# Reading an Interface: A Small Helical Binder on a Glyoxalase-like Domain

A methionine sits on a loop of this target, just after two prolines and a glycine, and offers a binder a flexible, greasy side chain to pack against. The target is a glyoxalase-like domain-containing protein from Amycolatopsis sp. CA-230715, and the binder is a 65-residue minibinder. Every structure and every binding effect described here was computed; none was measured.

Target sequence: MMTPNLTIDCADPVRLAEFWREALDYQAGDTPESIVDPEGCGLRLRFQQVPEPKTVKNRMHLDLTDVGGGPGVPLAERTRRVIAKAERLVAAGATVLQVLDPPGMDFYSVVLRDPEGNEFCVK
Starting binder: GPSEEAKQDFYEQYQKLLEQLPPEKQEQLRKEVRQGFEAKGFSPDFSYENMKVYTQGVFDELKNQ

The predicted pose of the binder on its target:
Amino acid sequence: MMTPNLTIDCADPVRLAEFWREALDYQAGDTPESIVDPEGCGLRLRFQQVPEPKTVKNRMHLDLTDVGGGPGVPLAERTRRVIAKAERLVAAGATVLQVLDPPGMDFYSVVLRDPEGNEFCVK
Amino acid sequence: GPSEEAKQDFYEQYQKLLEQLPPEKQEQLRKEVRQGFEAKGFSPDFSYENMKVYTQGVFDELKNQ
Repeated sequence: MMTPNLTIDCADPVRLAEFWREALDYQAGDTPESIVDPEGCGLRLRFQQVPEPKTVKNRMHLDLTDVGGGPGVPLAERTRRVIAKAERLVAAGATVLQVLDPPGMDFYSVVLRDPEGNEFCVK
Repeated sequence: GPSEEAKQDFYEQYQKLLEQLPPEKQEQLRKEVRQGFEAKGFSPDFSYENMKVYTQGVFDELKNQ
């Protein structure tokens, strides 16, 4: 059976694995630089040390799309959930890059960078 | 982040463009503009001014159909 993993090249695999384990509500995998979805539905993540630094915006990124609870949840509640998640991730080492809250549109999203500058969003 | 003036300026243009379209094209404009925010929000040059330009472009295409 072919089950794809996601490998993220980075400078500090163990620390980045700890960040993403918290961000995704994942568990530690078989090594300290890997994490798994305890429900078995999400991609396994593996963090791999490389000497090259990140120099440009990532062309692949993770979307944490279940944080607000989807369109059946009122926008005000979705917004509160997204803000609370973003605050927890900042406390864990992320930085906020952009808040996307256009007036008159039914969405709220936060773009962040992980501790090594990889862009991702919460919505 | 972006100023409240920039957000309001975008919103006013967006509403004027929506009002000029029939309902099915209004839905398509809403979808494309939302996708535009989601895509462009990762760009280092994201701005509500750039979203105004993008939104006008989508509107122009829809109106010419």

The methionine is the target's M105. Around it lie the target's D101, P102, P103, G104 and F107, with a strand surface (L97, Q98, L100, V111, E119, F120, C121) alongside. The binder's helices 1 and 2 supply most of the contacts, and helix 3 adds one. Each variant is built on the best design so far and replaces it only if predicted to bind better.

## Helix 2, from the methionine loop to the strands

The first variant carries three substitutions, F37→Y, E38→D and F46→Y. In the binder, F37 on helix 2 packs against the target's P102, M105 and F107; its neighbor E38 forms a salt bridge with the target's K123; and F46, in the loop after helix 2, covers the target's Q98 and L100. The triple variant is thought to leave this binder far less able to bind the target. The model finds no reliable placement for it, so there are no new contacts to read. The two tyrosines add polar hydroxyls to greasy contacts, which may hurt, but the three effects can't be separated.

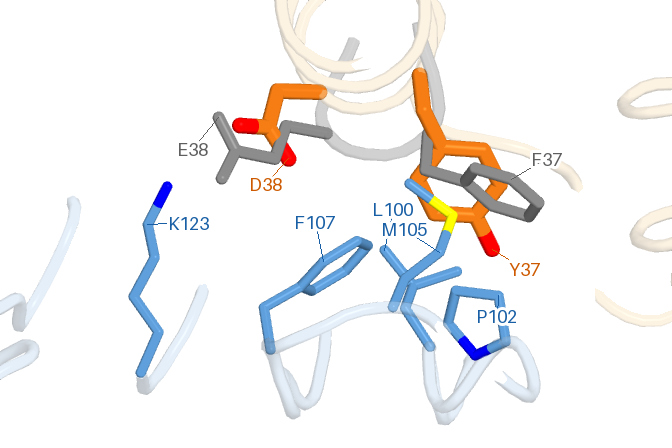
F37→Y and E38→D, with the old side chains in gray, the new ones in orange and the target's L100, P102, M105, F107 and K123 in blue, the variant laid onto the earlier design's pose. The close-ups each come from a single predicted structure, whose polar contacts are dashed; the text follows the consensus of the predictions, so the two can differ.

Next come Y14→K and R34→Q. The binder's Y14, on helix 1, packs against the target's M105, while R34, on helix 2, lies against the target's F107. The predicted binding outcome for the pair, with the starting design as the point of comparison, is a large loss. Again no trustworthy pose emerges. Lysine puts a charge where an aromatic ring met methionine, a plausible cause, though R34→Q changes too.

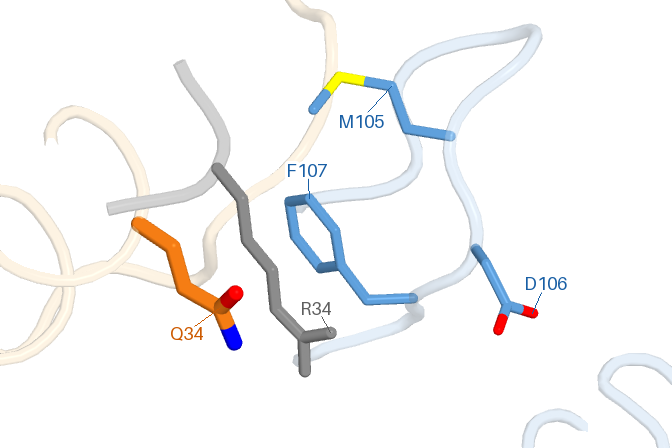
R34→Q near the target's M105, D106 and F107, the variant laid onto the earlier design's pose.

F42→H arrives with L62→I. The binder's F42, on helix 2, has the widest reach of any side chain here, touching the target's K57, H61, V111, E119, F120 and C121. L62, on helix 3, has no steady target contact. F42→H with L62→I vs. the best design so far (predicted binding): advantage to the best design so far. H42 gains a hydrogen bond to the target's H61 but packs only on H61 and C121. The likely reason is that histidine, smaller and more polar, gives up more greasy contact than the hydrogen bond repays.

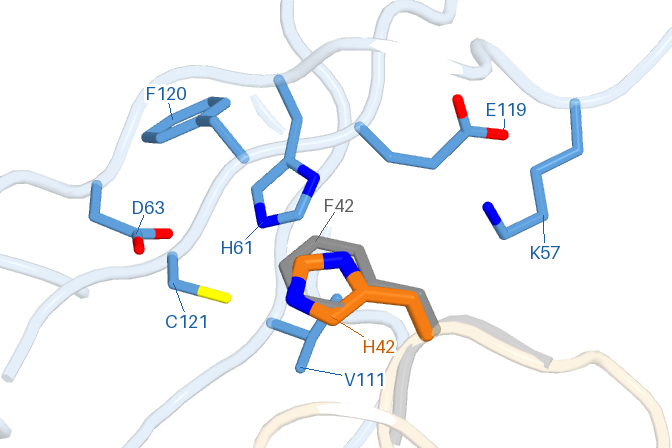
F42→H among the target's K57, H61, D63, V111, E119, F120 and C121.

R34→K returns to the residue beside the target's F107, now paired with V53→K, a helix 3 position with no steady target contact. If the binder takes on both, its engagement with the target will likely be enhanced, and this pair is carried forward. K34 still packs on the target's F107 and K53 still touches nothing steadily, so the contacts don't explain the gain or say which substitution supplies it.

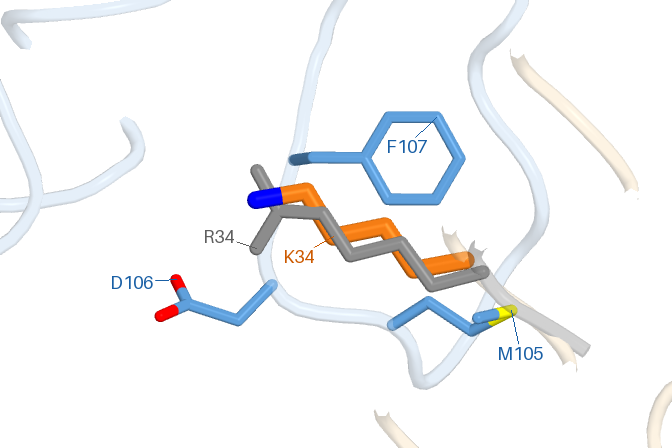
R34→K near the target's M105, D106 and F107.

## The prolines, the aspartate and the strand patch

Y48→A trims the one helix 3 side chain at the interface, a binder tyrosine that packs on the target's P102. Predicted outcome of Y48→A: strongly destabilizes the complex with the target. The model no longer places the binder with confidence. Since this substitution stands alone, the loss is its own; alanine is probably too small to replace the ring against proline.

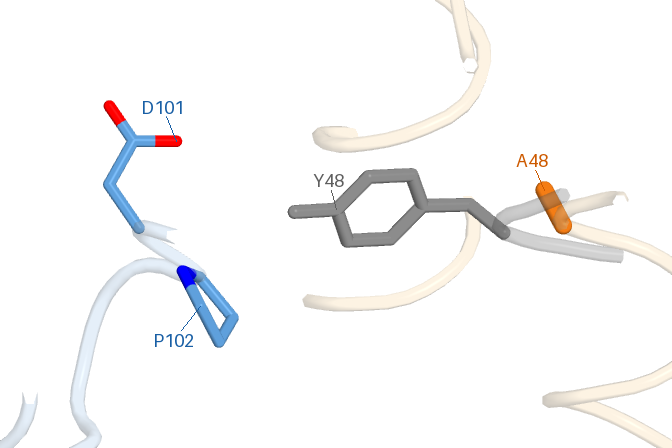
Y48→A beside the target's D101 and P102.

Three substitutions follow together: K7→L, Y14→F and F42→H. The binder's K7, on helix 1, forms a salt bridge with the target's D101 and packs on P103; Y14 rests on M105; F42 covers the strand patch. With all three in place, the target is predicted to be engaged far worse than by the best design so far. No dependable pose is left. Leucine can't pair with the aspartate's charge, which may contribute, but the blame is shared.

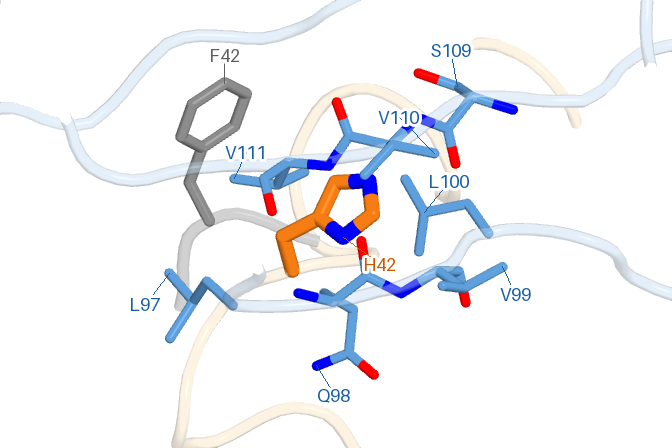
F42→H near the target's L97, Q98, V99, L100, S109, V110 and V111, the variant laid onto the earlier design's pose.

K7→L and F42→H then appear without the change at Y14, so the same salt bridge and the same phenylalanine contacts are at stake. This double variant is thought to leave the binder far less able to bind the target, once more with no clear pose. Y14→F is therefore not needed for a large loss. Losing a charge pair and a large greasy side chain together is a reasonable explanation, with neither isolated.

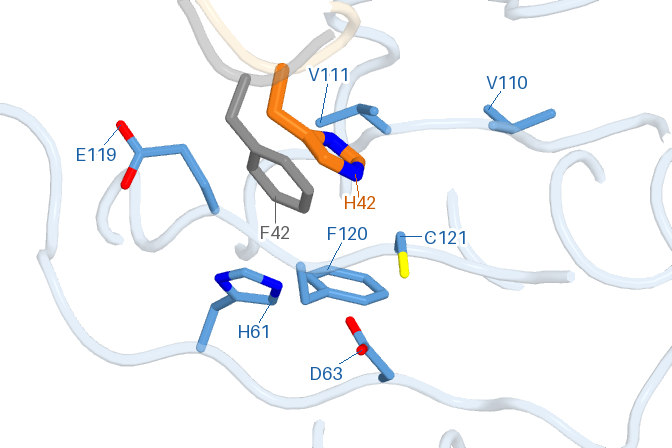
F42→H near the target's H61, D63, V110, V111, E119, F120 and C121, the variant laid onto the earlier design's pose.

Y11→A removes a helix 1 tyrosine that packs on the target's P103 and G104. The predicted binding outcome for Y11→A, with the best design so far as the point of comparison, is a gain, and the substitution is carried forward. A11 keeps P103 but gives up G104, while the binder's F10 now packs on the target's P102. The smaller side chain may make room for that neighbor.

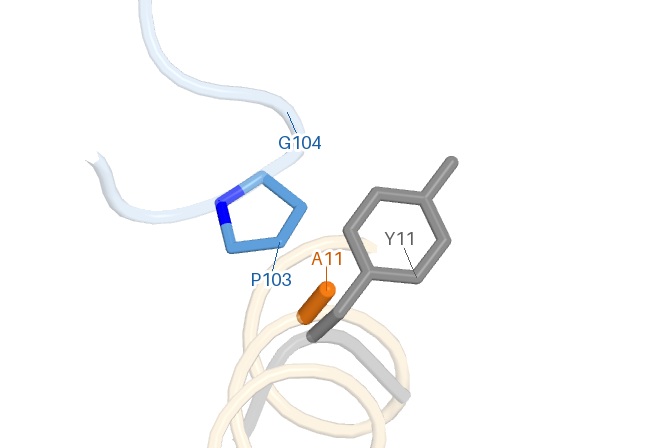
Y11→A beside the target's P103 and G104.

## Across helices 1 and 2

Y14→V, E38→Q and F42→Q touch three places at once: the binder's contact with the target's M105, its salt bridge with K123 and its broad cover over the strand patch. The triple variant vs. the best design so far (predicted binding): a large advantage to the best design so far. The binder settles in a different pose, and none of the three new residues keeps a steady target contact. Neutral glutamine can't form E38's salt bridge, and at 42 it is polar where phenylalanine was greasy; either could matter.

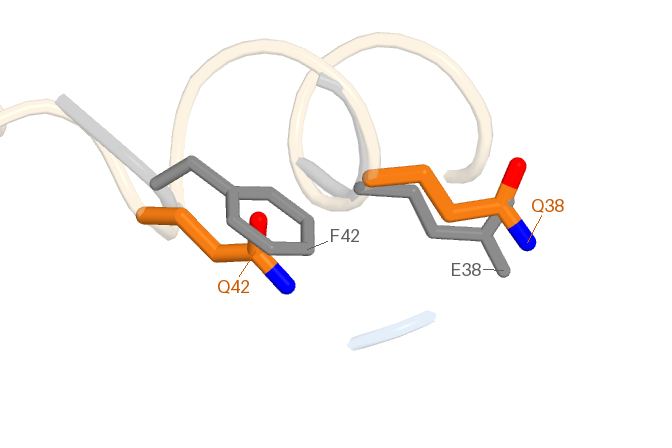
F42→Q and E38→Q, with the old binder laid onto the new pose; no target residue is close enough to be drawn.

Y14→F and F37→L keep both positions greasy. Y14 touches the target's M105, and F37 touches P102, M105 and F107. If the binder takes on both, its engagement with the target will likely be badly impaired. Yet F14 and L37 keep those same contacts; what disappears is the packing of the binder's Y48 on the target's P102. Leucine's lack of an aromatic ring may matter, but this pair doesn't show which substitution is responsible.

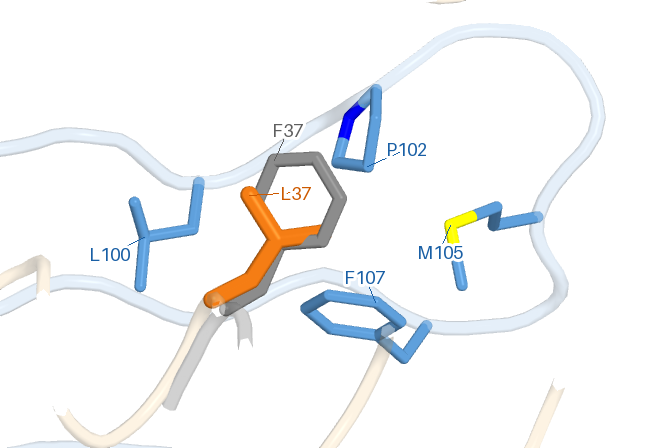
F37→L near the target's L100, P102, M105 and F107.

K7→R keeps the positive charge that pairs with the target's D101 beside P103. Predicted outcome of K7→R: destabilizes the complex with the target. R7 retains the salt bridge and the P103 packing, and its side chain adds a hydrogen bond to the backbone of D101. The contacts therefore don't account for the loss, though arginine's larger head group may fit less well.

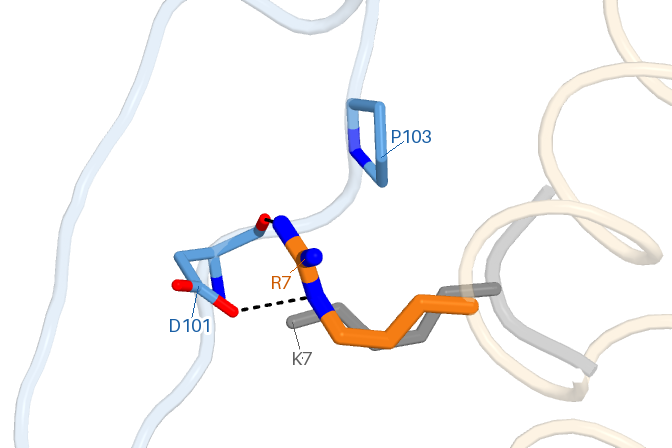
K7→R beside the target's D101 and P103.

R30→S changes a helix 2 residue that only grazes the target's M105. With R30→S in place, the target is predicted to be engaged about as well as by the best design so far, which stays as it was. S30 makes the same fleeting contact, so little seems to depend on this side chain.

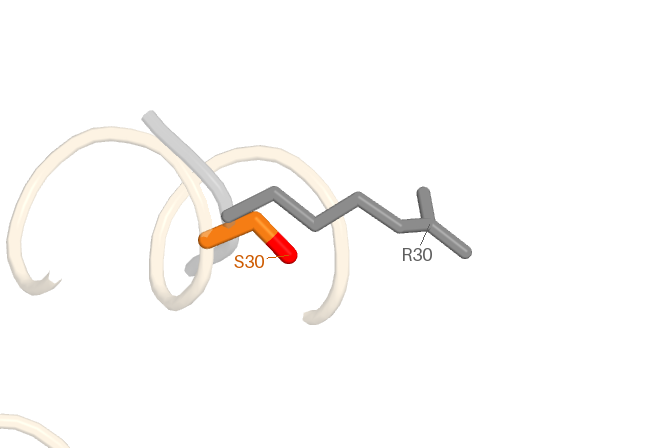
R30→S, with no target residue close enough to be drawn.

E19→K, K40→Q and Y54→L fall on helices 1, 2 and 3 in turn, and none of the old residues has a steady target contact. The triple variant is thought to leave this binder better able to bind the target, and all three substitutions are carried forward. The new residues make no steady contacts either, so the interface offers no explanation and no way to divide the credit.

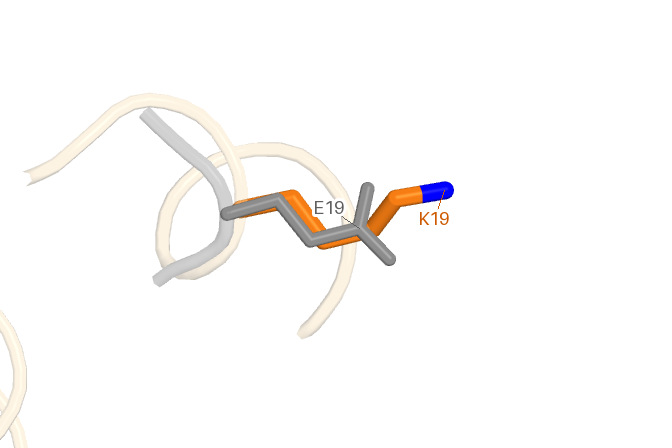
E19→K, with no target residue close enough to be drawn.

## The strand patch, P102 and F107

E38→N, F42→I and Y48→V come together, altering the salt bridge with the target's K123, the cover over the strand patch and the packing on P102. The predicted binding outcome for the trio, with the best design so far as the point of comparison, is a large loss. No credible pose remains. The trio removes one charge and two aromatic rings, any of which could contribute.

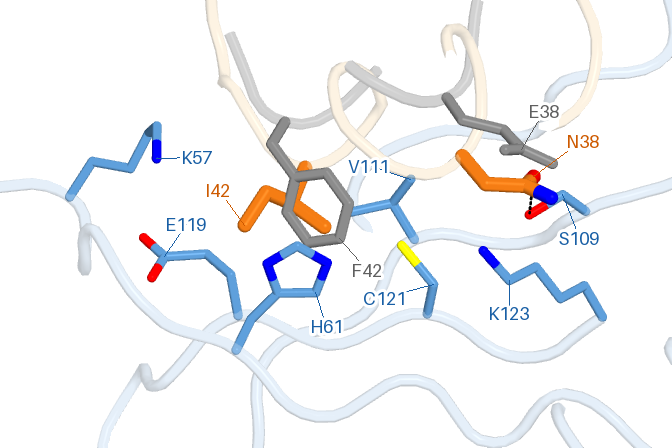
F42→I and E38→N among the target's K57, H61, S109, V111, E119, C121 and K123.

F37→L now stands alone, replacing the ring that packs on the target's P102, M105 and F107. F37→L vs. the best design so far (predicted binding): a large advantage to the best design so far. L37 touches the target's L100, P102 and F107 but loses M105. The binder's K7 gains packing on P102 and the side chain of Q15 a hydrogen bond to the backbone of G104, while Y48 loses P102. Leucine is greasy too, so the missing aromatic ring is the likelier problem.

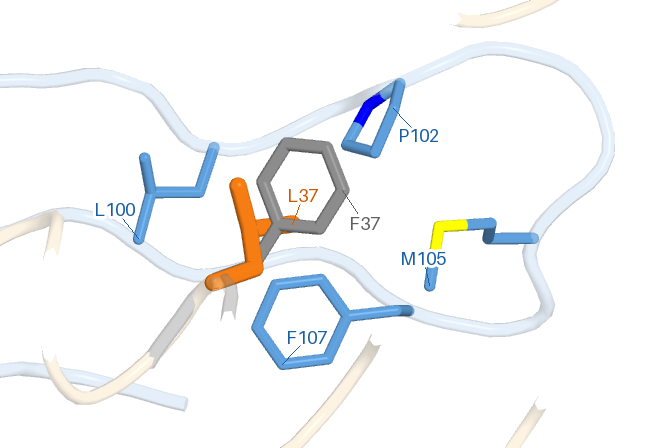
F37→L near the target's L100, P102, M105 and F107.

F10→W, E38→D and Y48→N form the next set. The binder's F10 packs on the target's P102 and M105, E38 pairs with K123, and Y48 packs on P102. If the binder takes on all three, its engagement with the target will likely be severely impaired. The model gives no firm placement. Asparagine is small and polar where a ring met proline, a probable contributor, but F10→W and E38→D remain untested alone.

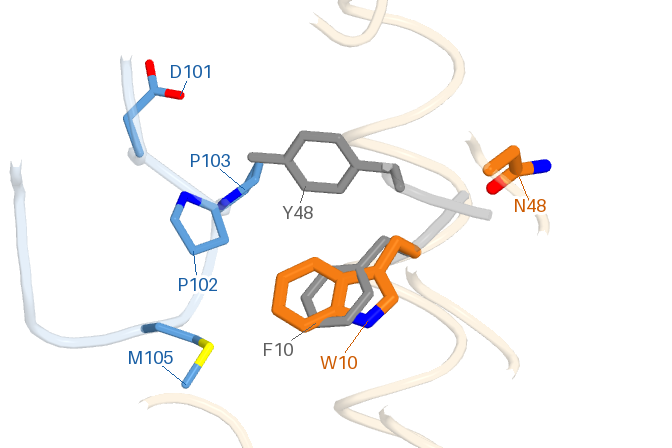
F10→W and Y48→N near the target's D101, P102, P103 and M105, the variant laid onto the earlier design's pose.

K34→R restores the starting residue beside the target's F107, joined by Q40→Y at a position without steady contact. Predicted outcome of the pair: destabilizes the complex with the target. R34 still packs on F107 and Y40 reaches nothing steadily, so the contacts don't explain the loss, and either substitution could be its source.

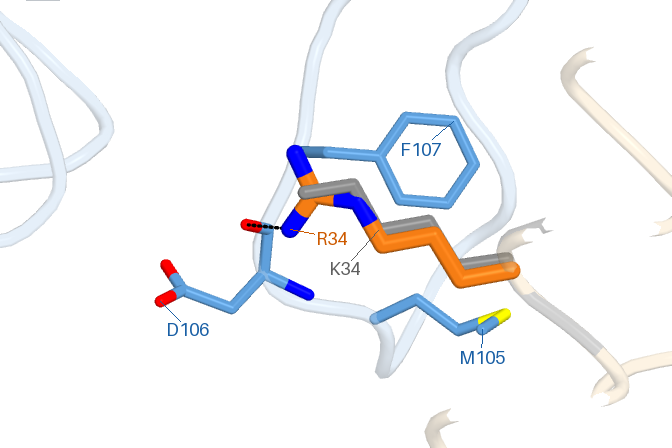
K34→R near the target's M105, D106 and F107.

G41→S adds a small side chain on helix 2, where the binder's glycine just grazes the target's L97, Q98, L100 and V111. With G41→S in place, the target is predicted to be engaged far worse than by the best design so far. S41 now packs on L100, yet that extra contact brings no benefit. Even a small addition may crowd this spot.

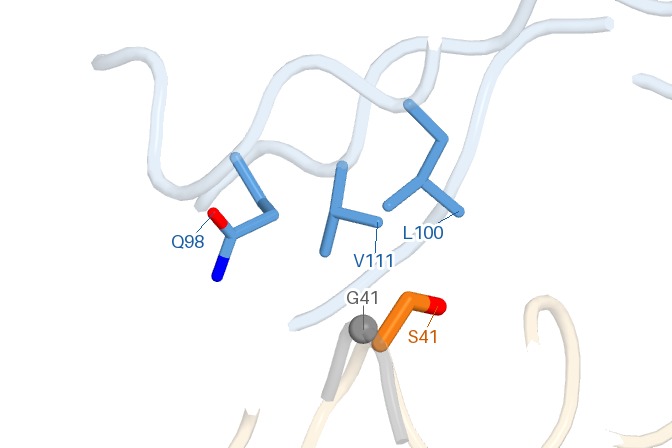
G41→S near the target's Q98, L100 and V111.

K34→A and F37→L change two helix 2 neighbors of the target's F107, with F37 also touching P102 and M105. The pair is thought to leave this binder less able to bind the target, though by less than F37→L alone. A34 still packs on F107, and L37 again trades M105 for L100. The binder's E38 gains packing on F107, K7 gains P102 and Q15 regains its hydrogen bond to the G104 backbone, while Y48 again loses P102. The lost ring at 37 remains the likeliest cause; K34→A may soften the loss, but it is never tried alone.

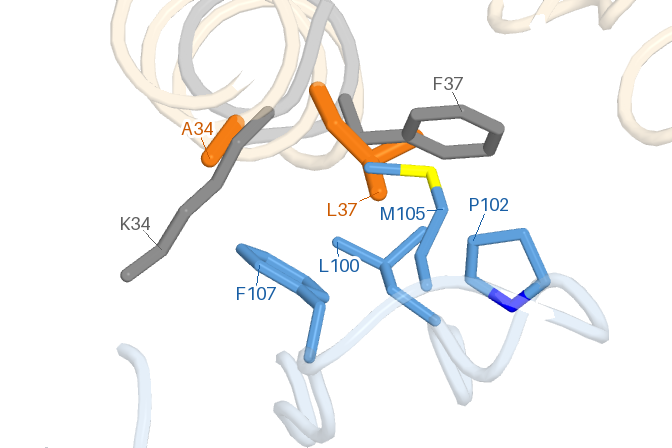
F37→L and K34→A near the target's L100, P102, M105 and F107.

The overall best is the design carrying R34→K, V53→K, Y11→A, E19→K, K40→Q and Y54→L, predicted to bind far better than the start.

Final binder: GPSEEAKQDFAEQYQKLLKQLPPEKQEQLRKEVKQGFEAQGFSPDFSYENMKKLTQGVFDELKNQ

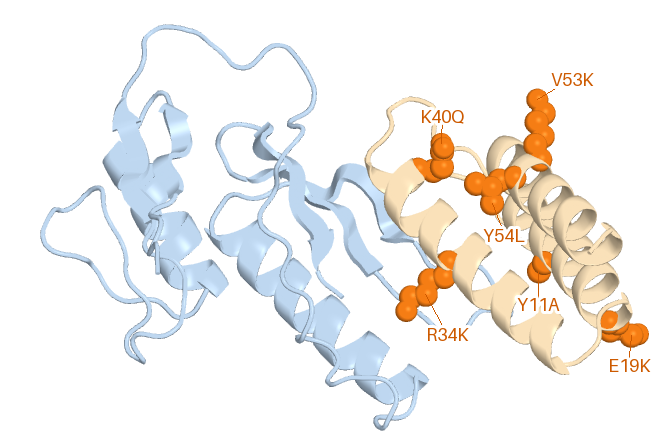
The whole final complex, with the target in pale blue, the binder in pale orange and the side chains that differ from the start as orange spheres.

## What this target wants from a binder

The predictions favor aromatic side chains at the center of the interface. Phenylalanine at 37, against the target's P102, M105 and F107, and tyrosine at 48, against P102, have the firmest support, because F37→L and Y48→A each cause a large predicted loss alone. Phenylalanine at 42 is favored over the strand patch: histidine, glutamine and isoleucine all appear only in losing variants, though always with other substitutions.

Near the target's D101, lysine at 7 is favored even over arginine, while leucine is tested only in company. Glutamate at 38 is worth keeping for K123, with the caveat that no change there is isolated. The same doubt covers Y14, F10 and F46. Small side chains suit two places: alanine at 11 is predicted to help, and glycine at 41 should stay bare.

Lysine at 34 is the modest favorite beside F107, always judged with a partner. Position 30 tolerates change, and substitutions away from the interface can accompany a gain that contacts don't explain. What the predictions warn against is trimming the central rings, putting polar groups into greasy contacts, and counting a new hydrogen bond or an extra contact as proof of better binding.